Reshaping an antibody against chorismate mutase

The starting design is an antibody Fv, a heavy and a light variable domain, that has no reliable modelled position on its target, chorismate mutase from Paracholeplasma. All structures and binding effects described here are predicted by computation, not measured.

Target sequence: MNKLEQARIIIDDVDQQIAELFKKRMHAVMDVLSHKIENHLPVLDSIREAQMIEKNLSRFNDDSLKAYYESFLKSILDISKAYQEDHYE

Starting design: VH: QVQLQESGPGLVKPSETLSVTCTVSGGSISDGHRSLGWIRQPPGKGLEWIGSIYFGGIIVYNPSLKSRVTISVDTSKNQFSLKLSSVTAADTAVYYCARSTHTRKYINGGLRSTKQYHWGQGTLVTVSS VL: DIQMTQSPSTLSASVGDSVTITCRASQSVYDYLAWYQQKPGKAPKLLIYKASTLYSGVPSRFSGSGSGTEFTLTISSLQPDDFATYYCQQSYPGLKTFGQGTKLEIK

Predicted structure:
Amino acid sequence: MNKLEQARIIIDDVDQQIAELFKKRMHAVMDVLSHKIENHLPVLDSIREAQMIEKNLSRFNDDSLKAYYESFLKSILDISKAYQEDHYE
Amino acid sequence: QVQLQESGPGLVKPSETLSVTCTVSGGSISDGHRSLGWIRQPPGKGLEWIGSIYFGGIIVYNPSLKSRVTISVDTSKNQFSLKLSSVTAADTAVYYCARSTHTRKYINGGLRSTKQYHWGQGTLVTVSS
Amino acid sequence: DIQMTQSPSTLSASVGDSVTITCRASQSVYDYLAWYQQKPGKAPKLLIYKASTLYSGVPSRFSGSGSGTEFTLTISSLQPDDFATYYCQQSYPGLKTFGQGTKLEIK
């Protein structure tokens, strides 16, 4: 098996794990939305979002990937906000 | 096409319970990306939101009505209902149901948002002796 | 509790005019603001949602702007069909509040 085929096997396995974690994360996001609706809290929380990004970046030990990882975190937050907004109007 | 139809009693006596049912056709009330709501309008006056059903069965009521209002769902009949207890003449109004859906799809290389919003025709409920 | 105040309560105008209706929230509703049109004996119709997004099938002479606490509905080049009552409605954070309405009358 060549190096390309080996890499694709790893990526496919990782993609399956990402899918399960994504579902788990989005379920938790809906629990957060339930709390926000019940307590009349905004969907946007720029302070918490900045704290989440800072926390994850501070523990991410790969300088060459750090900027890419930050972009990934921002995309997850955008997806989470969109999902919440679609569920309460 | 989604359509909503209110069905109500027309006349209710003071101190009794007002009950209105909304039947939805052309769409499911069980889909997760929607809200269902009740709004009323006294004759010649403005609109007042009564309450809404959000995802997962979360119900939020107008605080001014919360002690007297119950909203419920019957998914087997594709219906949702309003009950308002201890009515007075001030509860005379046209009662509307509404359904909102908000869907995102990846189309033409971008994430697109589609909103559908439907009101029923309204039903007048009069509170009188 | 979020209060929504519309101004003016009544507005007189002629066909071809441009008019502006204002809606003010007692606290920030971000961009979760909708505009409705209602004619006598009819259910309200959605015109604009998320402050500035035109609902499907609504003529482009309707436009909305604003965010936070201050919002406007502008109707350019009024048509006879536009004489109606207009309501703003906030839908953030889960509670919904209508403004008191603005009646747009023919001059």

Antibody residues carry H: or L: for the heavy or light chain and are numbered sequentially along each. Target residues have no prefix. Each variant is compared with the baseline, the best design so far.

The first variant is H:Y54->W + H:F55->Q in CDR-H2, where neither original residue has contacts that can be assigned. It is predicted to bind worse. The antibody still finds no settled position, so contacts cannot explain the decline.

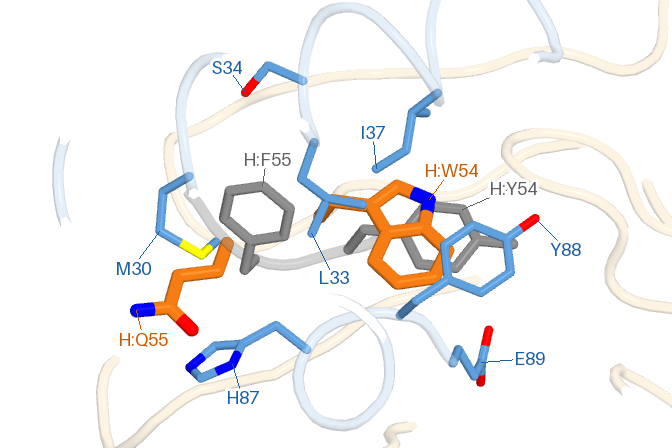
H:Y54->W + H:F55->Q near target M30, I37 and Y88, with old side chains gray, new ones orange and target residues blue. In every panel, a dashed line is a polar contact in that particular model; the discussion ignores those that don't recur across predictions.

H:G56->R + L:G94->S gives side chains to two glycines, in CDR-H2 and CDR-L3, also without assignable contacts. This pair is expected to enhance affinity and becomes the baseline. A defined pose appears: H:R56 packs against M30, forms a salt bridge with D31 and hydrogen-bonds to S34, while L:S94 hydrogen-bonds to H40 and touches Y88. Anchoring both chains may be what settles the antibody.

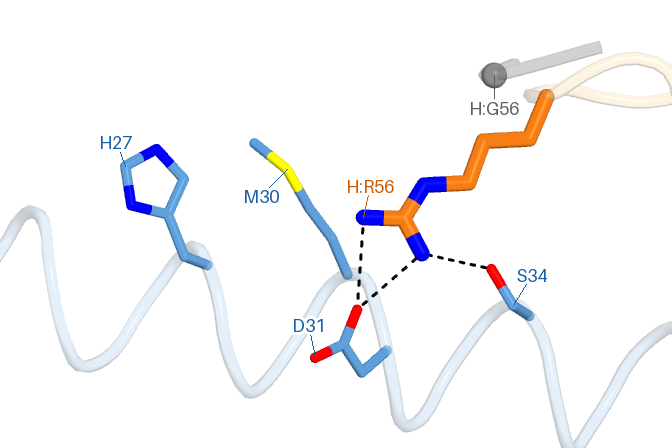
H:G56->R with target M30, D31 and S34.

In H:Y54->F + L:Y92->W + L:L95->R, the original residues rest on I37 and Y88, rest on P42, and graze H40, respectively. Predicted affinity is about unchanged, and the baseline stays. H:F54 keeps both contacts, suggesting that the tyrosine hydroxyl is dispensable. In CDR-L3, L:W92 extends to V43 and L44 and L:R95 hydrogen-bonds to H40, but L:P93 leaves Y88.

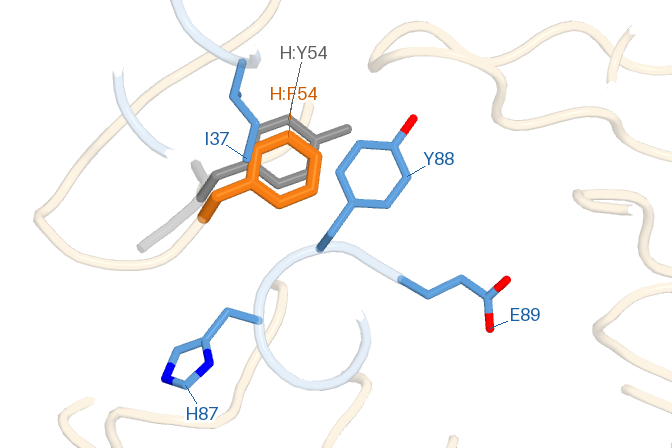
H:Y54->F with target I37 and Y88.

H:Y54->N + H:K115->N replaces that same ring on I37 and Y88, along with a CDR-H3 lysine that forms a salt bridge with E89. The variant is predicted to bind far worse and is dropped. No dependable pose remains, which could reflect the lost aromatic packing, the lost charge or both.

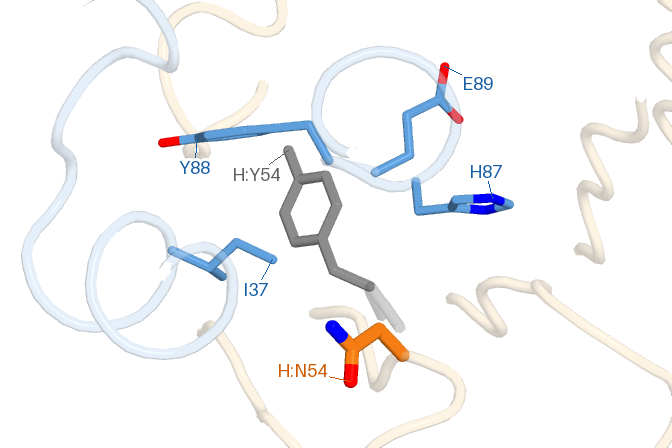
H:Y54->N with target I37 and Y88.

H:V60->Y + H:K115->I changes a CDR-H2 valine lying against H40 and the lysine paired with E89. A large reduction in affinity is expected, so neither is kept. The pose again becomes uncertain. Tyrosine may crowd the valine's space, and isoleucine cannot form a salt bridge, but their effects cannot be separated.

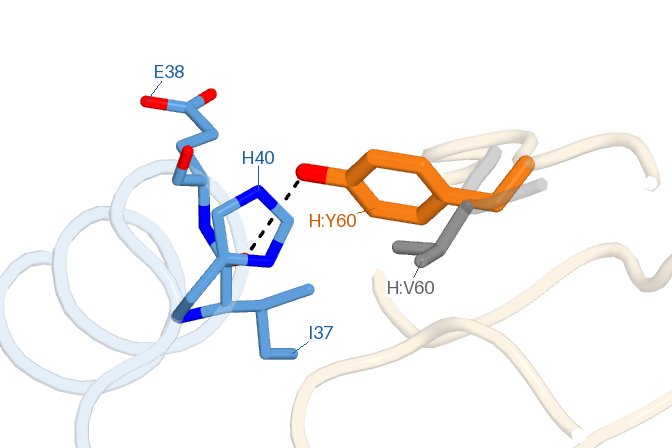
H:V60->Y with target I37, E38 and H40.

L:K50->Y + L:S94->L involves the CDR-L2 lysine that pairs with E85 and the serine touching H40 and Y88. Predicted binding is worse, and the baseline holds. The antibody cannot be placed reliably, perhaps because tyrosine lacks the charge for E85 and leucine lacks a hydroxyl for H40.

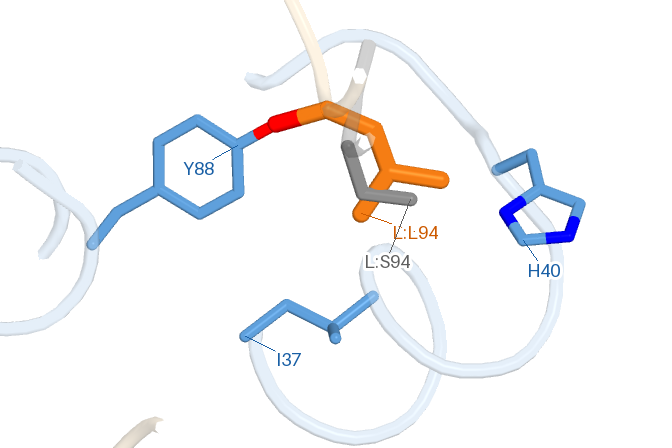
L:S94->L with target I37, H40 and Y88.

In CDR-H1, H:H33->S + H:S35->I replaces a histidine that packs on and hydrogen-bonds to H87, and a serine bonded to the E89 backbone. The result is predicted to bind better and is carried forward. H:S33 still touches H87, while H:I35 lies across H87, Y88 and E89. L:Y32 gains a hydrogen bond to E85 and packing on Y88 and E89. The added packing plausibly outweighs the losses, which include the H:K115 salt bridge.

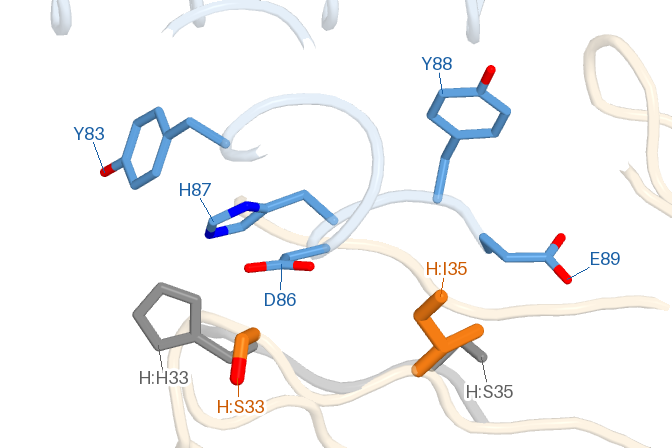
H:H33->S + H:S35->I with target H87, Y88 and E89.

H:L111->Y + L:K50->N alters a CDR-H3 leucine that only brushes A82 and the lysine that now both pairs with E85 and rests on E89. It is expected to reduce affinity and is set aside. Neither new residue makes a lasting contact, and L:Y30 and L:Y32 lose packing. Both variants that remove L:K50 decline, hinting that its charge suits this acidic patch.

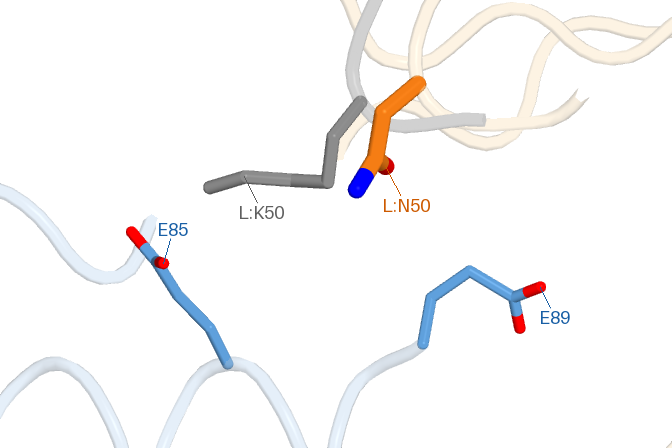
L:K50->N with target E85 and E89.

Within CDR-L3, L:S91->T + L:P93->I replaces a serine hydrogen-bonded to E89 and a proline against H40 and L41. Predicted binding improves, making this the baseline. L:T91 packs on E89, L:I93 covers H40 and P42, and the L:S94 backbone gains a hydrogen bond to Y88. Removing proline's backbone constraint may let the loop fit more closely.

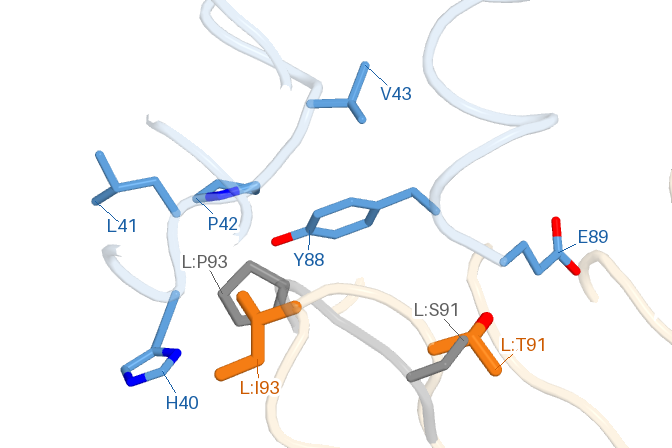
L:S91->T + L:P93->I with target H40, P42 and E89.

H:S113->R + L:L95->I + L:K96->R changes a CDR-H3 serine that skims D86, a leucine against H40 and a lysine bonded to the Y88 backbone. The trio is expected to enhance affinity, and all three are retained. H:R113 forms a salt bridge with D86, while the light-chain replacements preserve their predecessors' contacts. The new charge pair is a plausible contributor, though it is not tested alone.

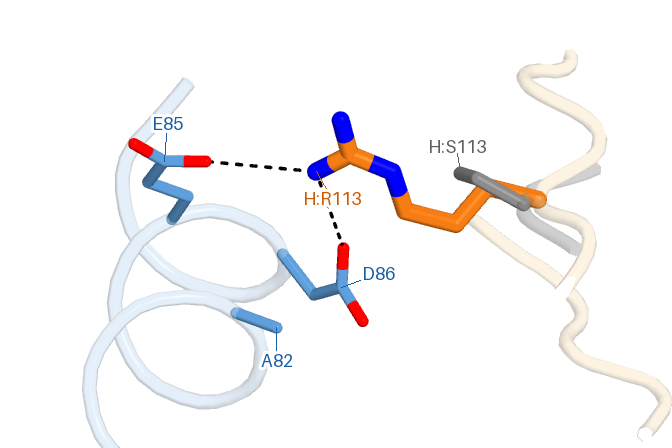
H:S113->R with target A82, E85 and D86.

H:I35->V + L:R96->I acts on the isoleucine, now resting on Y88, and the arginine bonded to that residue's backbone. The prediction shows no real change, leaving the baseline in place. H:V35 touches Y88 and E89, and L:I96 trades the hydrogen bond for packing on E89. A smaller branched side chain seems sufficient at H:35.

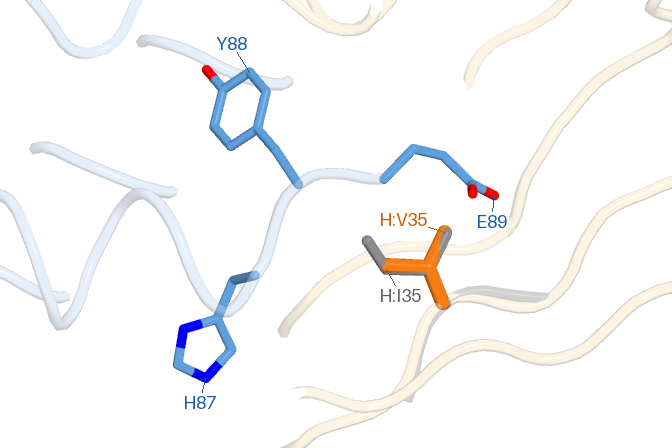
H:I35->V with target Y88 and E89.

H:I35->K + L:Y32->H pairs another replacement of that isoleucine with one of a CDR-L1 tyrosine, which packs on L44 and E85 and hydrogen-bonds to E85. This variant is predicted to bind worse and is discarded. H:K35 leaves Y88 for E89 without forming a salt bridge. L:H32 loses L44 and shifts its hydrogen bond to E89. Lost hydrophobic packing is a likely cost at both sites.

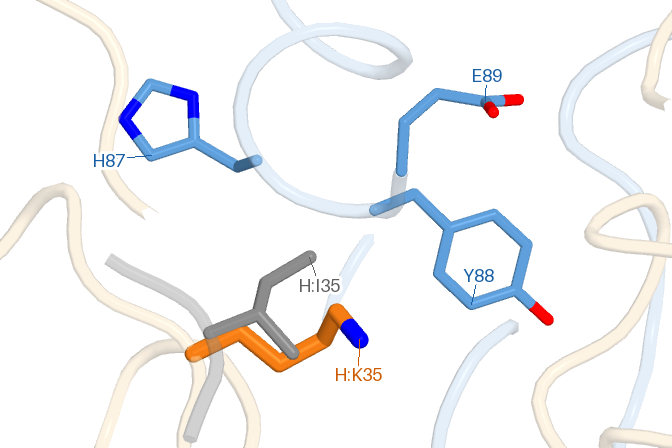
H:I35->K with target Y88 and E89.

H:D31->S + H:H102->Y + L:Y30->D replaces a CDR-H1 aspartate with no persistent contact, a CDR-H3 histidine that touches D86 and bonds to its backbone, and a CDR-L1 tyrosine on L44. Expected affinity stays level, so the baseline remains. H:S31 is still unengaged, H:Y102 packs on D86 and E89 and hydrogen-bonds to E89, and L:D30 scarcely reaches L44. Gains and losses may cancel.

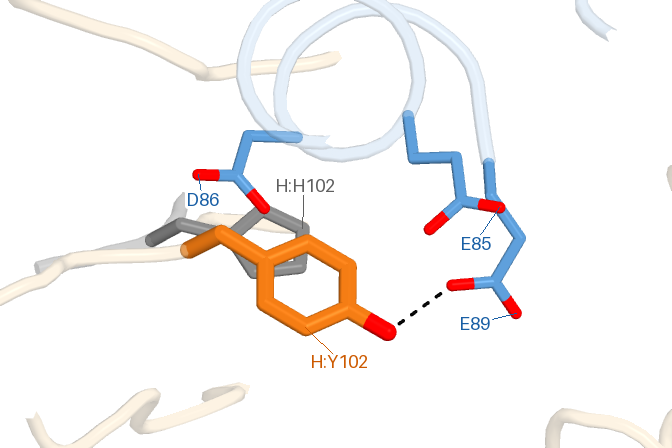
H:H102->Y with target D86 and E89.

H:R56->K + L:I95->A concerns the arginine engaging M30, D31 and S34 and the isoleucine against H40. The pair is expected to reduce affinity and is not adopted. H:K56 keeps only the D31 salt bridge, whereas L:A95 still touches H40 and adds a backbone hydrogen bond. Charge alone may therefore be insufficient at H:56, where arginine's broad guanidinium group can serve several partners.

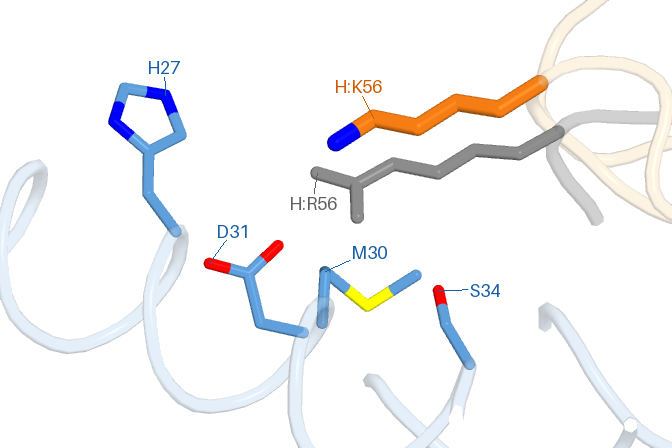
H:R56->K with target M30, D31 and S34.

In CDR-H3, H:H102->T + H:K115->V replaces the histidine on D86 and the lysine, which now bonds to the E89 backbone. Binding is predicted to be much the same, and the baseline stands. H:T102 retains packing on D86, while H:V115 has no stable contact. The lysine seems dispensable here, perhaps because its salt bridge is already gone.

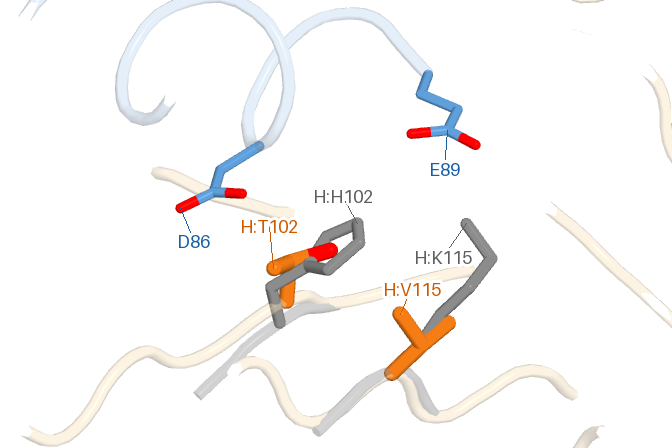
H:H102->T + H:K115->V with target D86 and E89.

H:I58->S + L:I95->V shortens a CDR-H2 isoleucine spanning S34, I37 and E38, and the isoleucine against H40. The design is predicted to bind far worse and is rejected. H:S58 offers only a hydrogen bond to E38. L:V95 still touches H40, but L:S94 loses its bond to that residue. Uncovering the target helix is a likely cause, although the light-chain replacement may contribute.

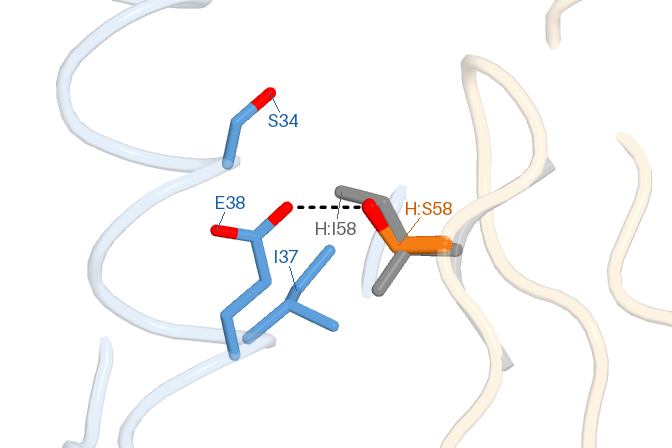
H:I58->S with target S34, I37 and E38.

The best design overall carries H:H33->S + H:S35->I + H:G56->R + H:S113->R + L:S91->T + L:P93->I + L:G94->S + L:L95->I + L:K96->R. It is predicted to bind far better than the start, with a well-defined interface.

Final design: VH: QVQLQESGPGLVKPSETLSVTCTVSGGSISDGSRILGWIRQPPGKGLEWIGSIYFRGIIVYNPSLKSRVTISVDTSKNQFSLKLSSVTAADTAVYYCARSTHTRKYINGGLRRTKQYHWGQGTLVTVSS VL: DIQMTQSPSTLSASVGDSVTITCRASQSVYDYLAWYQQKPGKAPKLLIYKASTLYSGVPSRFSGSGSGTEFTLTISSLQPDDFATYYCQQTYISIRTFGQGTKLEIK

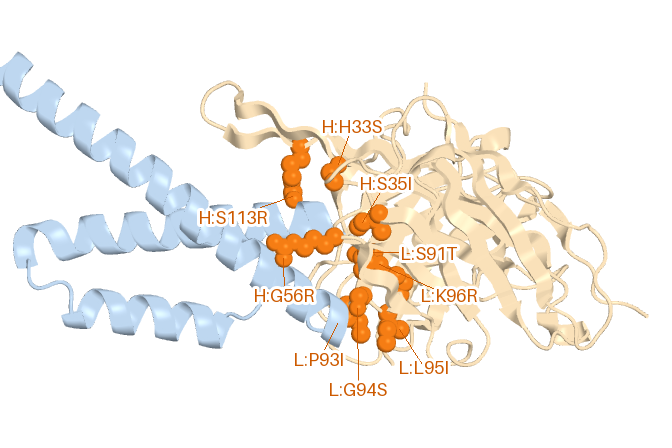
The final complex, with the target pale blue, the antibody pale orange and side chains that differ from the start as orange spheres.

Because the replacements come in groups, lessons about single positions remain inferences. On the helix running through M30 to E38, the predictions favor arginine at H:56, isoleucine at H:58 and an aromatic ring at H:54 between I37 and Y88, with H:F55 covering M30, L33 and H87. Y88 also suits a branched hydrophobic residue at H:35. Along the H40 to L44 loop, they favor compact H:V60, a small hydrogen-bonding serine at L:94, isoleucines at L:93 and L:95, and tyrosine at L:32.

The acidic residues appear to want positive partners: L:K50 for E85, and H:R104 and H:R113 for D86. H:102 and, in the final setting, H:115 look more tolerant. The predictions argue against shrinking the main packing residues to small polar ones, putting lysine at H:35 or H:56, enlarging H:V60 or L:S94, and removing the charge at L:50.